# Interface chemistry of a nanobody on a response regulator

## The surface the binder covers

The surface under study is a patch formed by neighbouring helices and the strand and loop beside them. One helix offers a greasy stretch edged with positive charge. The loop and strand add exposed backbone, and the closing helix combines a proline, a leucine and an alanine with negative charge. The target is a response regulator from Pseudomonadota, possibly shown as a single domain; such proteins carry signals in bacterial two-component systems. The binder is a nanobody, a single antibody domain that reads its target mainly through three loops, CDR1 to CDR3.

Every structure and every outcome here is a model's computation, not a laboratory measurement.

Target sequence: MARKHILIVDDSPTDVQALTDQLGQIGDFEISVATDGEEGVKKANDLLPDLILMDIVMPGMNGFRATREITRTEKTAHIPVLIVTTKEQMSDNIWAIRQGACGFLNKPVDLQELKPLVEEALA

Starting binder sequence: QVQLQESGGGSVQAGGSLRLSCVASGSDGRLILTDWYRQAPGKQRELVAGISNDGDILYGDFVKGRFTISRDNAKNTVYLQMDSLKPEDTAVYYCAAKYQKESGLVNSYWGHGTQVTVSS

Modelled complex:
């Protein structure tokens, strides 16, 4: 069974539900959720998902640090991280890419933008 | 596909200067970021300087005004001017570039590195 596993790291239940619904339109995925950066890093390590969707602004450890921790740790460094956030300034997206993210999307997320990113990241 | 070629490395005395060049050939979507990193033996790779497609510039804390990054779009080249060099600047310097594909996915490309050696 090659069911892909996606971890959503986002402290907003509304945004988590929206992403889960959109992912369901793309494919049949196993979904796990973390509500802050520390939990996200722990679950990346414990669950080894195939893809992580990471919000930047969260209580505690932010998404920049969480992305860096995941991409700089040998066990989890292979996992693609896509940033999904409300920030629209290019500098935030560039900093996330420097931390090791492999893509970014701005909320509210458009399925037409999300689908090709998810499919190529999981390919 | 993108290939990055660094040049301009070499040996200099402390207090000297070098100018590194990173020439990009090929394409893989839109260039969004070009960075210089360095790695000394036994140390982790660290950011030296970076320039985004919008022209935003970032320097590593250790630079303290001694280095200047610049870009010549006509030559697809990013430069790192290194002045007031110190022995602790001795490292292999790598050019890295990030390109965003139409899907939105970002691919990273790395050069092979150029050695910089600063003698006391």
């Amino acid at each position: 069974m090659a069911r892909k596993h996606i971890l959503i790291v986002d402290d907003s239940p509304t945004d988590v539900q929206a992403l889960t619904d959109q992912l369901g339109q793309i494919g049949d995925f196993e979904i796990s959720v973390a509500t802050d950066g520390e939990e996200g890093v722990k679950k990346a390590n414990d669950l080894l998902p195939d893809l992580i969707l990471m919000d930047i602004v969260m209580p505690g450890m932010n998404g920049f640090r969480a992305t860096r921790e995941i991409t700089r740790t040998e066990k989890t460094a292979h996992i693609p991280v896509l940033i999904v956030t409300t920030k629209e300034q290019m500098s935030d997206n560039i900093w996330a890419i420097r931390q090791g993210a492999c893509g970014f999307l701005n909320k509210p997320v458009d399925l037409q933008e999300l689908k090709p990113l998810v499919e190529e990241a999981l390919a | 596909q993108v290939q990055l070629q660094e040049s301009g490395g070499g040996s200099v005395q402390a207090g000297g200067s070098l100018r590194l060049s990173c020439v990009a050939s090929g394409s893989d979507g839109r260039l969004i970021l070009t960075d210089w990193y360095r790695q000394a033996p036994g140390k982790q790779r660290e950011l030296v300087a970076g320039i985004s497609n919008d022209g935003d510039i970032l320097y590593g804390d250790f630079v303290k005004g001694r280095f200047t990054i610049s870009r010549d779009n006509a030559k697809n080249t990013v430069y790192l001017q290194m002045d007031s060099l110190k022995p602790e600047d001795t490292a292999v310097y790598y050019c890295a570039a990030k390109y965003q594909k139409e899907s939105g996915l970002v691919n990273s490309y790395w050069g092979h590195g150029t050695q910089v050696t600063v003698s006391s």

Residues are numbered sequentially along each chain, not by an antibody scheme. In the starting model, the binder's L33 and D35 (CDR1) and S52 and L58 (CDR2) face the target helix that holds I94, W95 and R98. The binder's CDR3 reaches from the target's I97, through C102, to P116, L117, E120 and A121. Each trial changes the best design so far, the incumbent, and is compared with it.

## CDR1 and CDR2 over the I94–R98 helix

Trial 1 makes the mutation L33Y. In the incumbent, the binder's L33 in CDR1 rests against the target's I94 and R98. All told, the L33Y variant is predicted to bind the target more weakly, so the incumbent stays. The new Y33 still touches I94 and R98 and also reaches I97, while the binder's Q100 and G104 gain hydrogen bonds with the target's F104. S103 loses its contact with P116. On balance these contacts do not explain the loss.

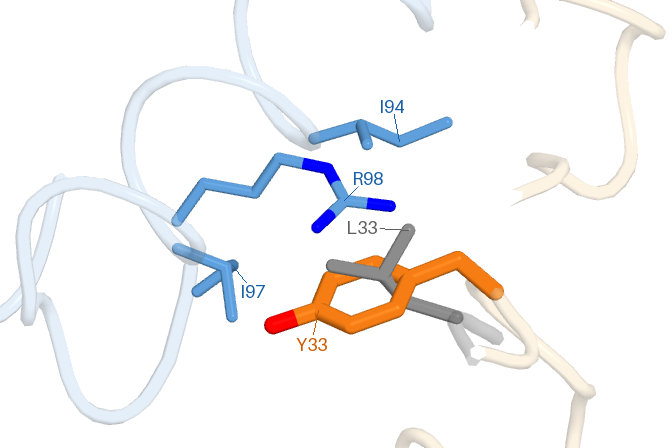
Close-up of L33Y, with the old side chain in gray, the new one in orange and the target's I94, I97 and R98 in blue. The close-ups each come from a single predicted structure, whose polar contacts are dashed; a bond that most other predictions lack is treated as absent in the text.

Trial 2 returns to the same position with L33D, replacing the leucine that lies against the target's I94 and R98. Bottom line on L33D: much poorer predicted binding, and the incumbent stays. The model gives no trustworthy placement for the variant, so no new contacts can be read. A likely reason is that a charged aspartate is a poor partner for the greasy I94.

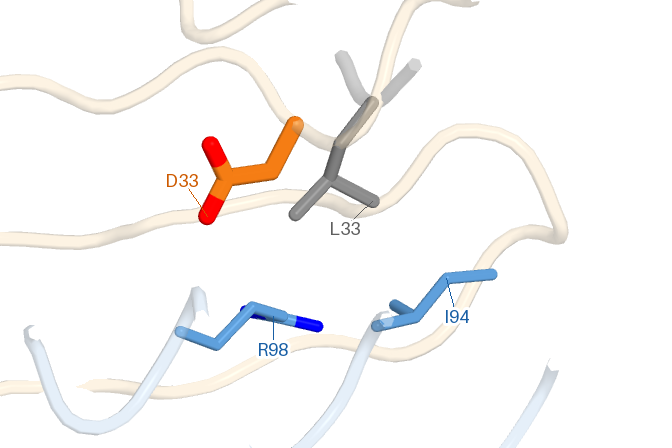
Close-up of L33D, with the target's I94 and R98 drawn.

Trial 3 makes the mutation I51L in CDR2. The binder's I51 sits at the margin of the interface, just grazing the target's R98. Assuming the binder acquires I51L, the complex with the target is expected to be about as stable as before, and the incumbent is kept. L51 grazes R98 just as I51 does, although the binder's L58 loses its contact with that arginine. The two side chains are alike in size and greasiness, which probably accounts for the small effect.

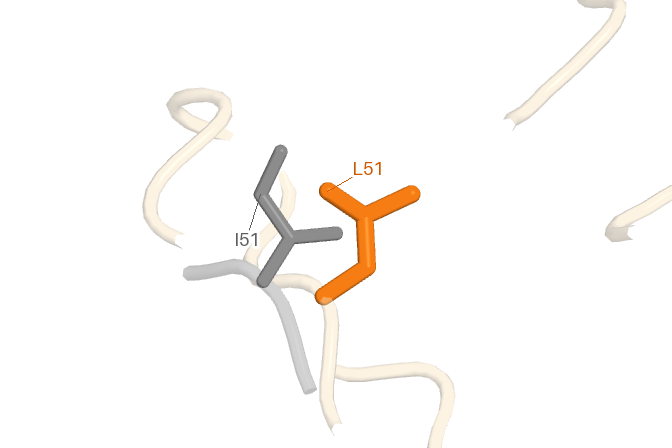
Close-up of I51L, where no target residue is close enough to be drawn.

Trial 4 combines L33M and L105W. The binder's L33 touches the target's I94 and R98, while L105 in CDR3 lies against C102, L117, E120 and A121. Mutant: L33M with L105W; predicted classification: affinity-reducing. The incumbent stays. M33 adds a contact with I97, and W105 keeps its old neighbours and adds L82. Elsewhere, the binder's L58 loses R98 and S103 loses P116. Larger side chains may disturb the surrounding fit, but the pair does not show which mutation is responsible.

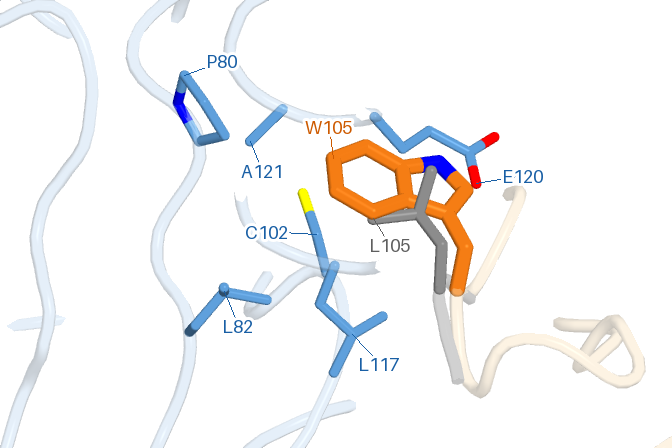
Close-up of L105W, with the target's P80, L82, C102, L117, E120 and A121 drawn.

Trial 5 combines G50E and K98V. The binder's G50, in CDR2, comes only marginally near the target's R98, and K98 in CDR3 lies along I97. It seems that G50E with K98V, when placed in the incumbent, is strongly unfavorable to predicted binding. The incumbent stays, and the variant's arrangement is too uncertain to read. Glutamate might have been expected to attract R98, so charge alone does not explain the result. The added bulk where glycine had no side chain is one possible cause, but the two mutations are not separated.

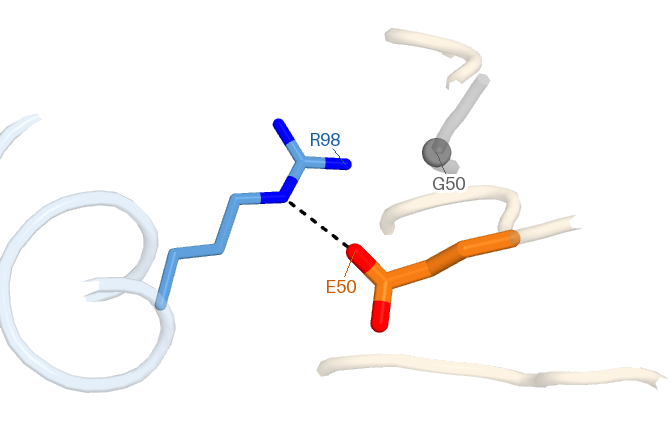
Close-up of G50E, with the target's R98 drawn.

## CDR3 from I97 to the closing helix

Trial 6 makes the mutation K98F. The binder's K98 lies against the target's I97, a greasy residue that offers nothing to lysine's charge. The K98F variant's predicted affinity probably rises above the incumbent, and this design becomes the new incumbent. F98 keeps the contact with I97, while the binder's L58 loses R98. The likely reason is that a nonpolar aromatic ring suits isoleucine better than a charged chain does. As the only mutation in the trial, K98F can take the credit.

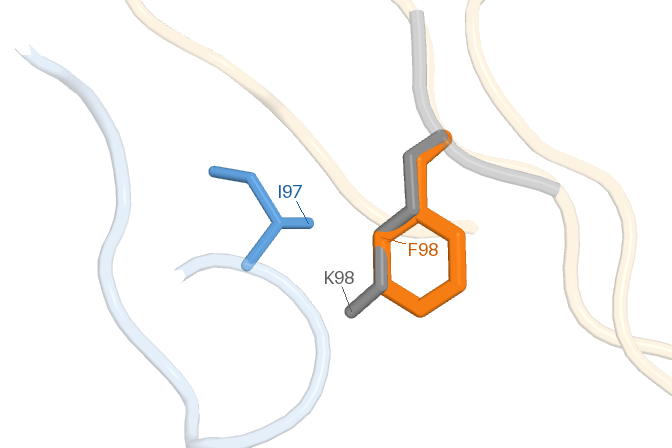
Close-up of K98F, with the target's I97 drawn.

Trial 7 combines Q100M and S103M. The binder's Q100 only skims the target's F104. S103 is more engaged, touching P116 and E120 and forming a hydrogen bond with E120. All told, the Q100M and S103M variant is predicted to bind the target far more weakly, and the incumbent stays. No reliable pose emerges from the model. Methionine cannot replace serine's hydroxyl as a partner for E120, which may explain part of the loss, though the share owed to Q100M is unknown.

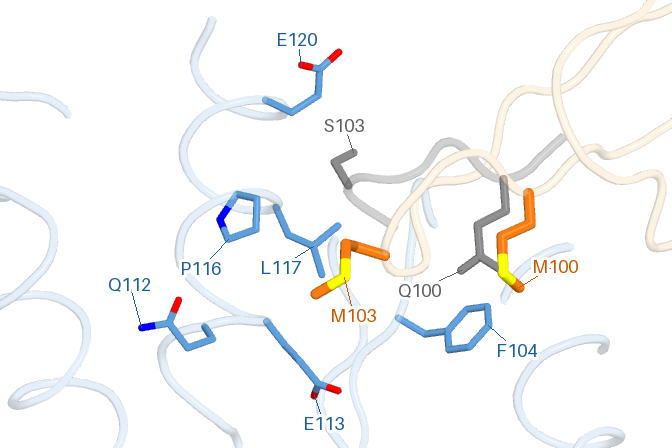
Close-up of S103M and Q100M, with the target's F104, Q112, E113, P116, L117 and E120 drawn.

Trial 8 combines S103T and L105Y. The binder's S103 touches the target's P116 and E120 and hydrogen-bonds with E120; L105 covers C102, L117, E120 and A121. Bottom line on S103T with L105Y: improved predicted binding, and the pair is carried forward in a new incumbent. T103 keeps P116 and the hydrogen bond with E120, and Y105 keeps all of L105's neighbours. Tyrosine, part aromatic and part polar, plausibly suits a patch that mixes greasy residues with an acid. The trial does not divide the gain between the two mutations.

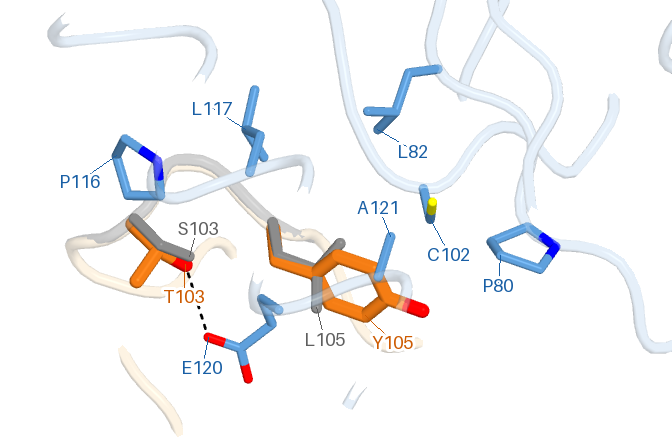
Close-up of L105Y and S103T, with the target's P80, L82, C102, P116, L117, E120 and A121 drawn.

Trial 9 makes the mutation I57L. The binder's I57, in CDR2, has no lasting contact with the target. Assuming the binder acquires I57L, the complex with the target is expected to be about as stable as before, and the incumbent is kept. L57 makes no steady contact either. Exchanging similar greasy residues away from the target probably leaves little to gain or lose.

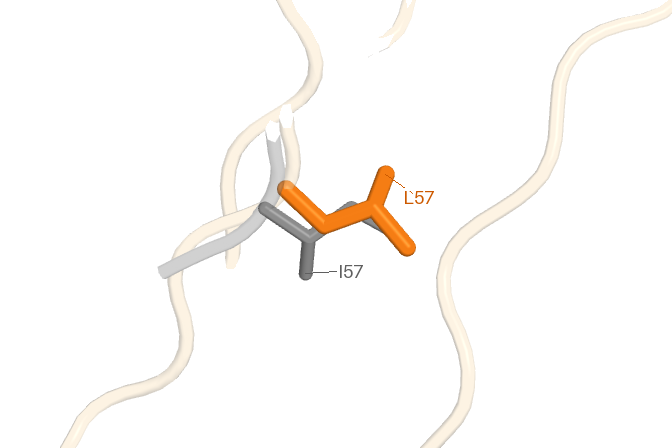
Close-up of I57L, where no target residue is close enough to be drawn.

## The charged contacts at R98 and E120

Trial 10 combines D35L and K101Q. The binder's D35, in CDR1, forms a salt bridge with the target's R98, and K101, in CDR3, forms another with E120. Mutant: D35L with K101Q; predicted classification: strongly affinity-reducing. The incumbent stays, and the model is unsure how the variant would sit. Neither leucine nor glutamine carries a charge, so both salt bridges are out of reach, which is the likely reason. Their separate contributions remain unknown.

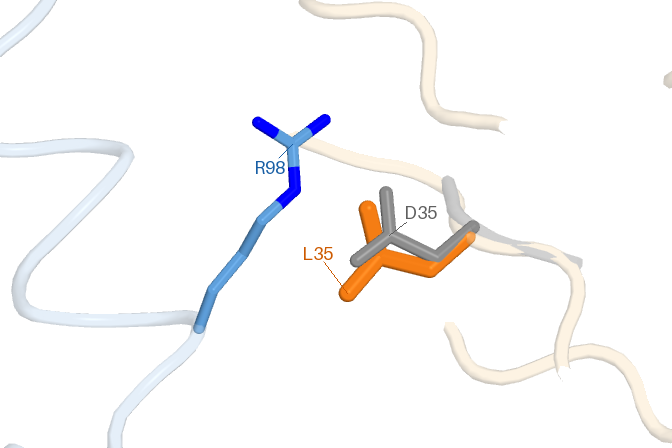
Close-up of D35L, with the variant laid onto the earlier design's pose and the target's R98 drawn.

Trial 11 makes the mutation T103K. The binder's T103 touches the target's P116 and hydrogen-bonds with E120, close to where K101 pairs with the same acid. It seems that T103K, when placed in the incumbent, is strongly unfavorable to predicted binding, so the incumbent stays. K103 gives up P116 and E120 and only brushes L117, while K101 loses its salt bridge with E120. Two positive side chains so close together may repel each other and upset the existing pairing.

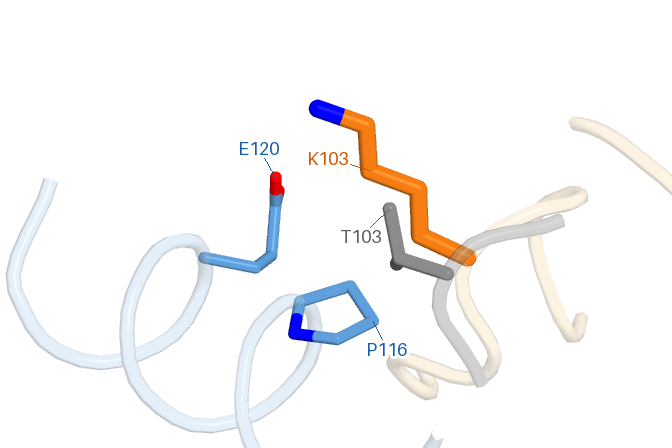
Close-up of T103K, with the target's P116 and E120 drawn.

Trial 12 combines L33Y and G104N. The binder's L33 touches the target's I94 and R98, and G104 in CDR3 passes close to C102, G103 and L117 without firm contact. The L33Y and G104N variant's predicted affinity probably sinks far below the incumbent, which stays. The variant's contacts cannot be read with confidence. L33Y alone also ranks worse, in an earlier background. Asparagine adds a side chain where glycine has none, so crowding may contribute, but G104N is not tested by itself.

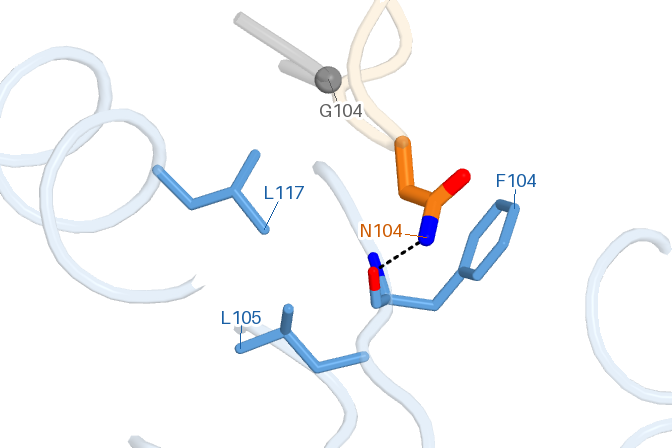
Close-up of G104N, with the target's F104, L105 and L117 drawn.

## CDR1 and CDR2 against I94, W95 and R98

Trial 13 combines L33A and L58V. The binder's L33 touches the target's I94 and R98, and L58 touches W95 and R98. All told, the L33A and L58V variant is predicted to bind the target more strongly, and it becomes the new incumbent. A33 and V58 make only slight contact with the helix, but the binder's framework residue L47 now meets W95. Smaller side chains may relieve crowding and let L47 in. This is an inference, and the trial does not show which mutation matters more.

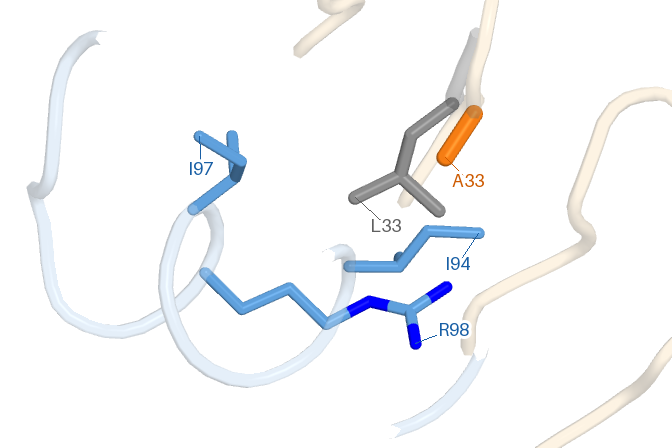
Close-up of L33A, with the target's I94, I97 and R98 drawn.

Trial 14 combines F98K and T103S. The binder's F98 lies against the target's I97, and T103 touches P116 and hydrogen-bonds with E120. Bottom line on F98K with T103S: poorer predicted binding, and the incumbent stays. K98 and S103 retain those contacts, and the side chain of the binder's Y37 gains a hydrogen bond to R98's backbone. The loss fits the idea that a charged lysine suits I97 less well than phenylalanine, although T103S may also contribute.

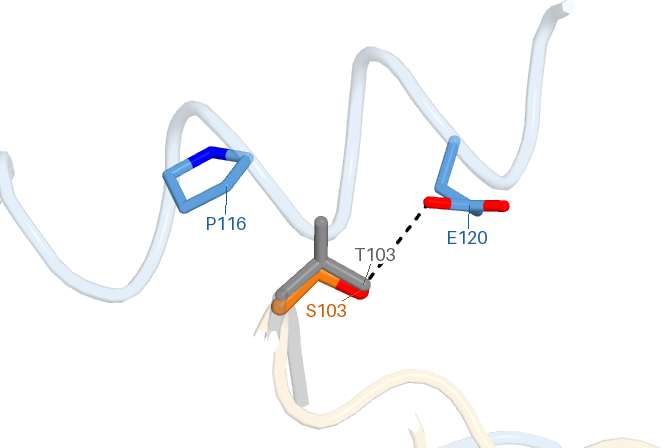
Close-up of T103S, with the target's P116 and E120 drawn.

Trial 15 combines A33I and D35L. The binder's A33 lies loosely by the target's I94 and R98, while D35 holds its salt bridge with R98. Assuming the binder acquires A33I and D35L, the complex with the target is expected to be far less stable, and the incumbent stays. The model cannot settle the variant's position. Leucine cannot pair with arginine's charge, a likely contributor, but the effect of A33I is not isolated.

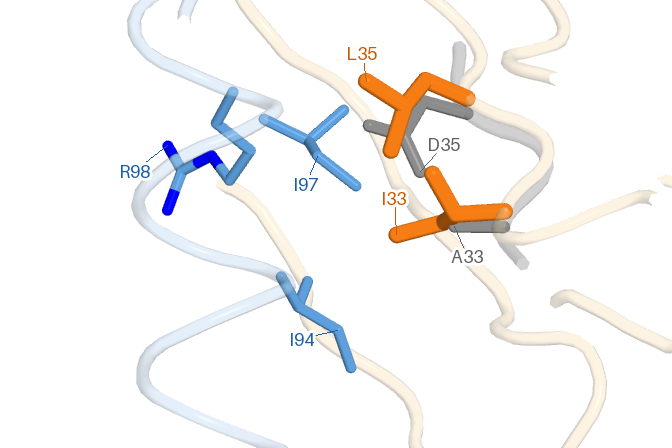
Close-up of A33I and D35L, with the target's I94, I97 and R98 drawn.

## S52 in CDR2 and the G104–Y105 turn of CDR3

Trial 16 combines S52L and G104Y. The binder's S52 lies at the fringe of the target's I94, and G104 runs close to C102, G103 and L117. Mutant: S52L with G104Y; predicted classification: strongly affinity-reducing. The incumbent stays, with no dependable pose for the variant. Both mutations add bulk, so crowding is a plausible cause, but it cannot be assigned to either one.

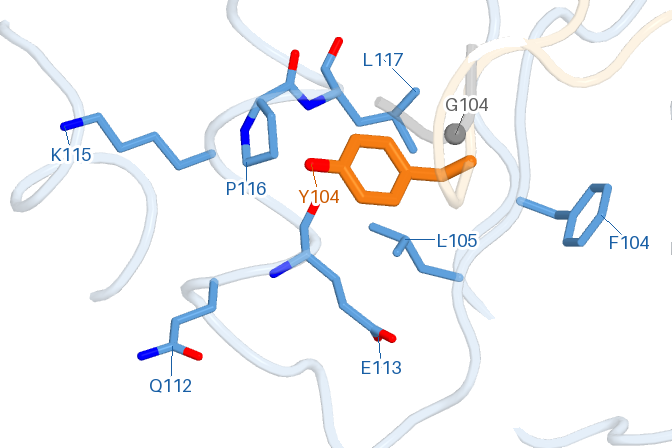
Close-up of G104Y, with the variant laid onto the earlier design's pose and the target's F104, L105, Q112, E113, K115, P116 and L117 drawn.

Trial 17 combines S52W and Y105K. The binder's S52 is only loosely near the target's I94, while Y105 covers C102, L117, E120 and A121. It seems that S52W with Y105K, when placed in the incumbent, is strongly unfavorable to predicted binding. The incumbent stays, and the variant's pose remains unresolved. Lysine could in principle attract E120, but it gives up the aromatic ring and brings charge to greasy L117 and A121. That may weigh against it, as may the bulk of W52.

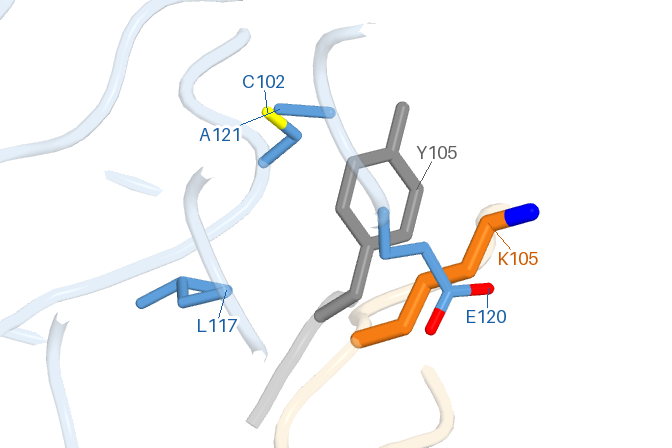
Close-up of Y105K, with the variant laid onto the earlier design's pose and the target's C102, L117, E120 and A121 drawn.

Trial 18 combines S52Y and G104R. The binder's S52 again sits at the edge of the target's I94, and G104 again skirts C102, G103 and L117. The S52Y and G104R variant's predicted affinity probably sinks far below the incumbent, which stays. The computed contacts are too uncertain to interpret. Both replacements are much larger than the originals, so lack of room is a reasonable inference, though not one that separates them.

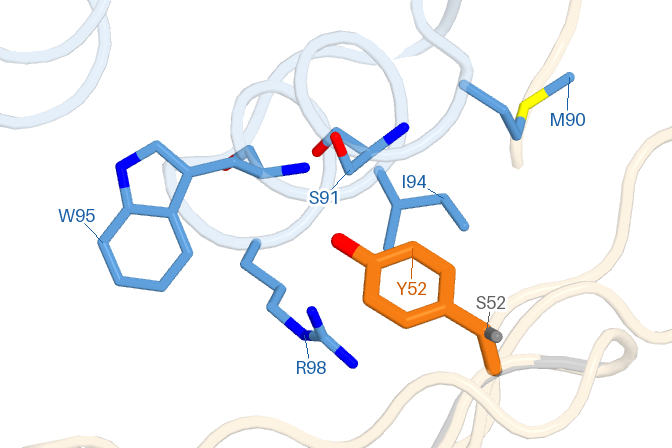
Close-up of S52Y, with the variant laid onto the earlier design's pose and the target's M90, S91, I94, W95 and R98 drawn.

## What this target wants from a binder

The overall best is the design from trial 13, which carries K98F, S103T, L105Y, L33A and L58V relative to the start. It is predicted to bind far better than the starting design, with a confidently modelled interface.

Best design sequence: QVQLQESGGGSVQAGGSLRLSCVASGSDGRLIATDWYRQAPGKQRELVAGISNDGDIVYGDFVKGRFTISRDNAKNTVYLQMDSLKPEDTAVYYCAAFYQKETGYVNSYWGHGTQVTVSS

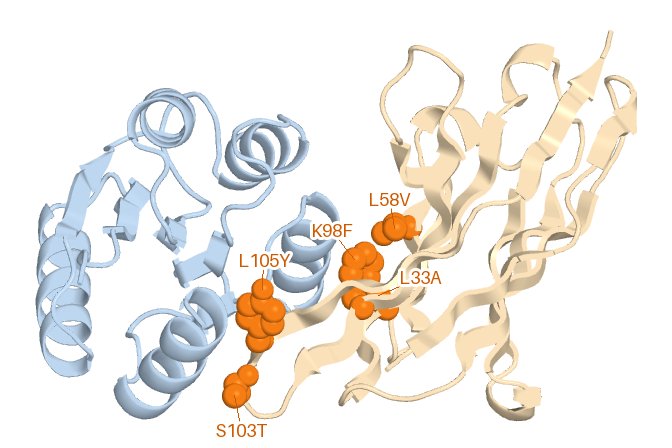
The whole final complex, with the target in pale blue, the binder in pale orange and the side chains that differ from the start shown as orange spheres.

The predictions favor a CDR3 that matches each part of the target in turn. At binder position 98, an aromatic, uncharged side chain facing I97 is the best-supported choice: K98F gains alone, and a return to lysine ranks worse, though alongside T103S. At position 105, tyrosine over C102, L117, E120 and A121 belongs to a winning pair; tryptophan and lysine appear only in losing pairs. At position 103, a small hydroxyl-bearing residue keeps P116 and the hydrogen bond with E120. Lysine there is strongly disfavored on its own, and methionine falls in a pair. V106, never varied, touches I97 and C102 and shares a backbone hydrogen bond with C102.

The charged contacts deserve protection. D35 pairs with R98 and K101 with E120, and every variant that removes either charge ranks far worse, though always with a second mutation present.

Over the helix, the predictions favor modest side chains. Alanine at 33 and valine at 58 arrive together in a winning design, with L47 meeting W95. At 33, tyrosine and aspartate lose when tested alone, while methionine and isoleucine lose only in pairs. The framework also helps through R45, whose backbone hydrogen-bonds with R72.

The predictions advise caution about bulk at G50, S52 and G104. Every larger replacement there ranks far worse, but never as a lone mutation, so the warning is provisional. Conservative swaps at I51 and I57 change little, which makes those positions less promising places to seek a gain.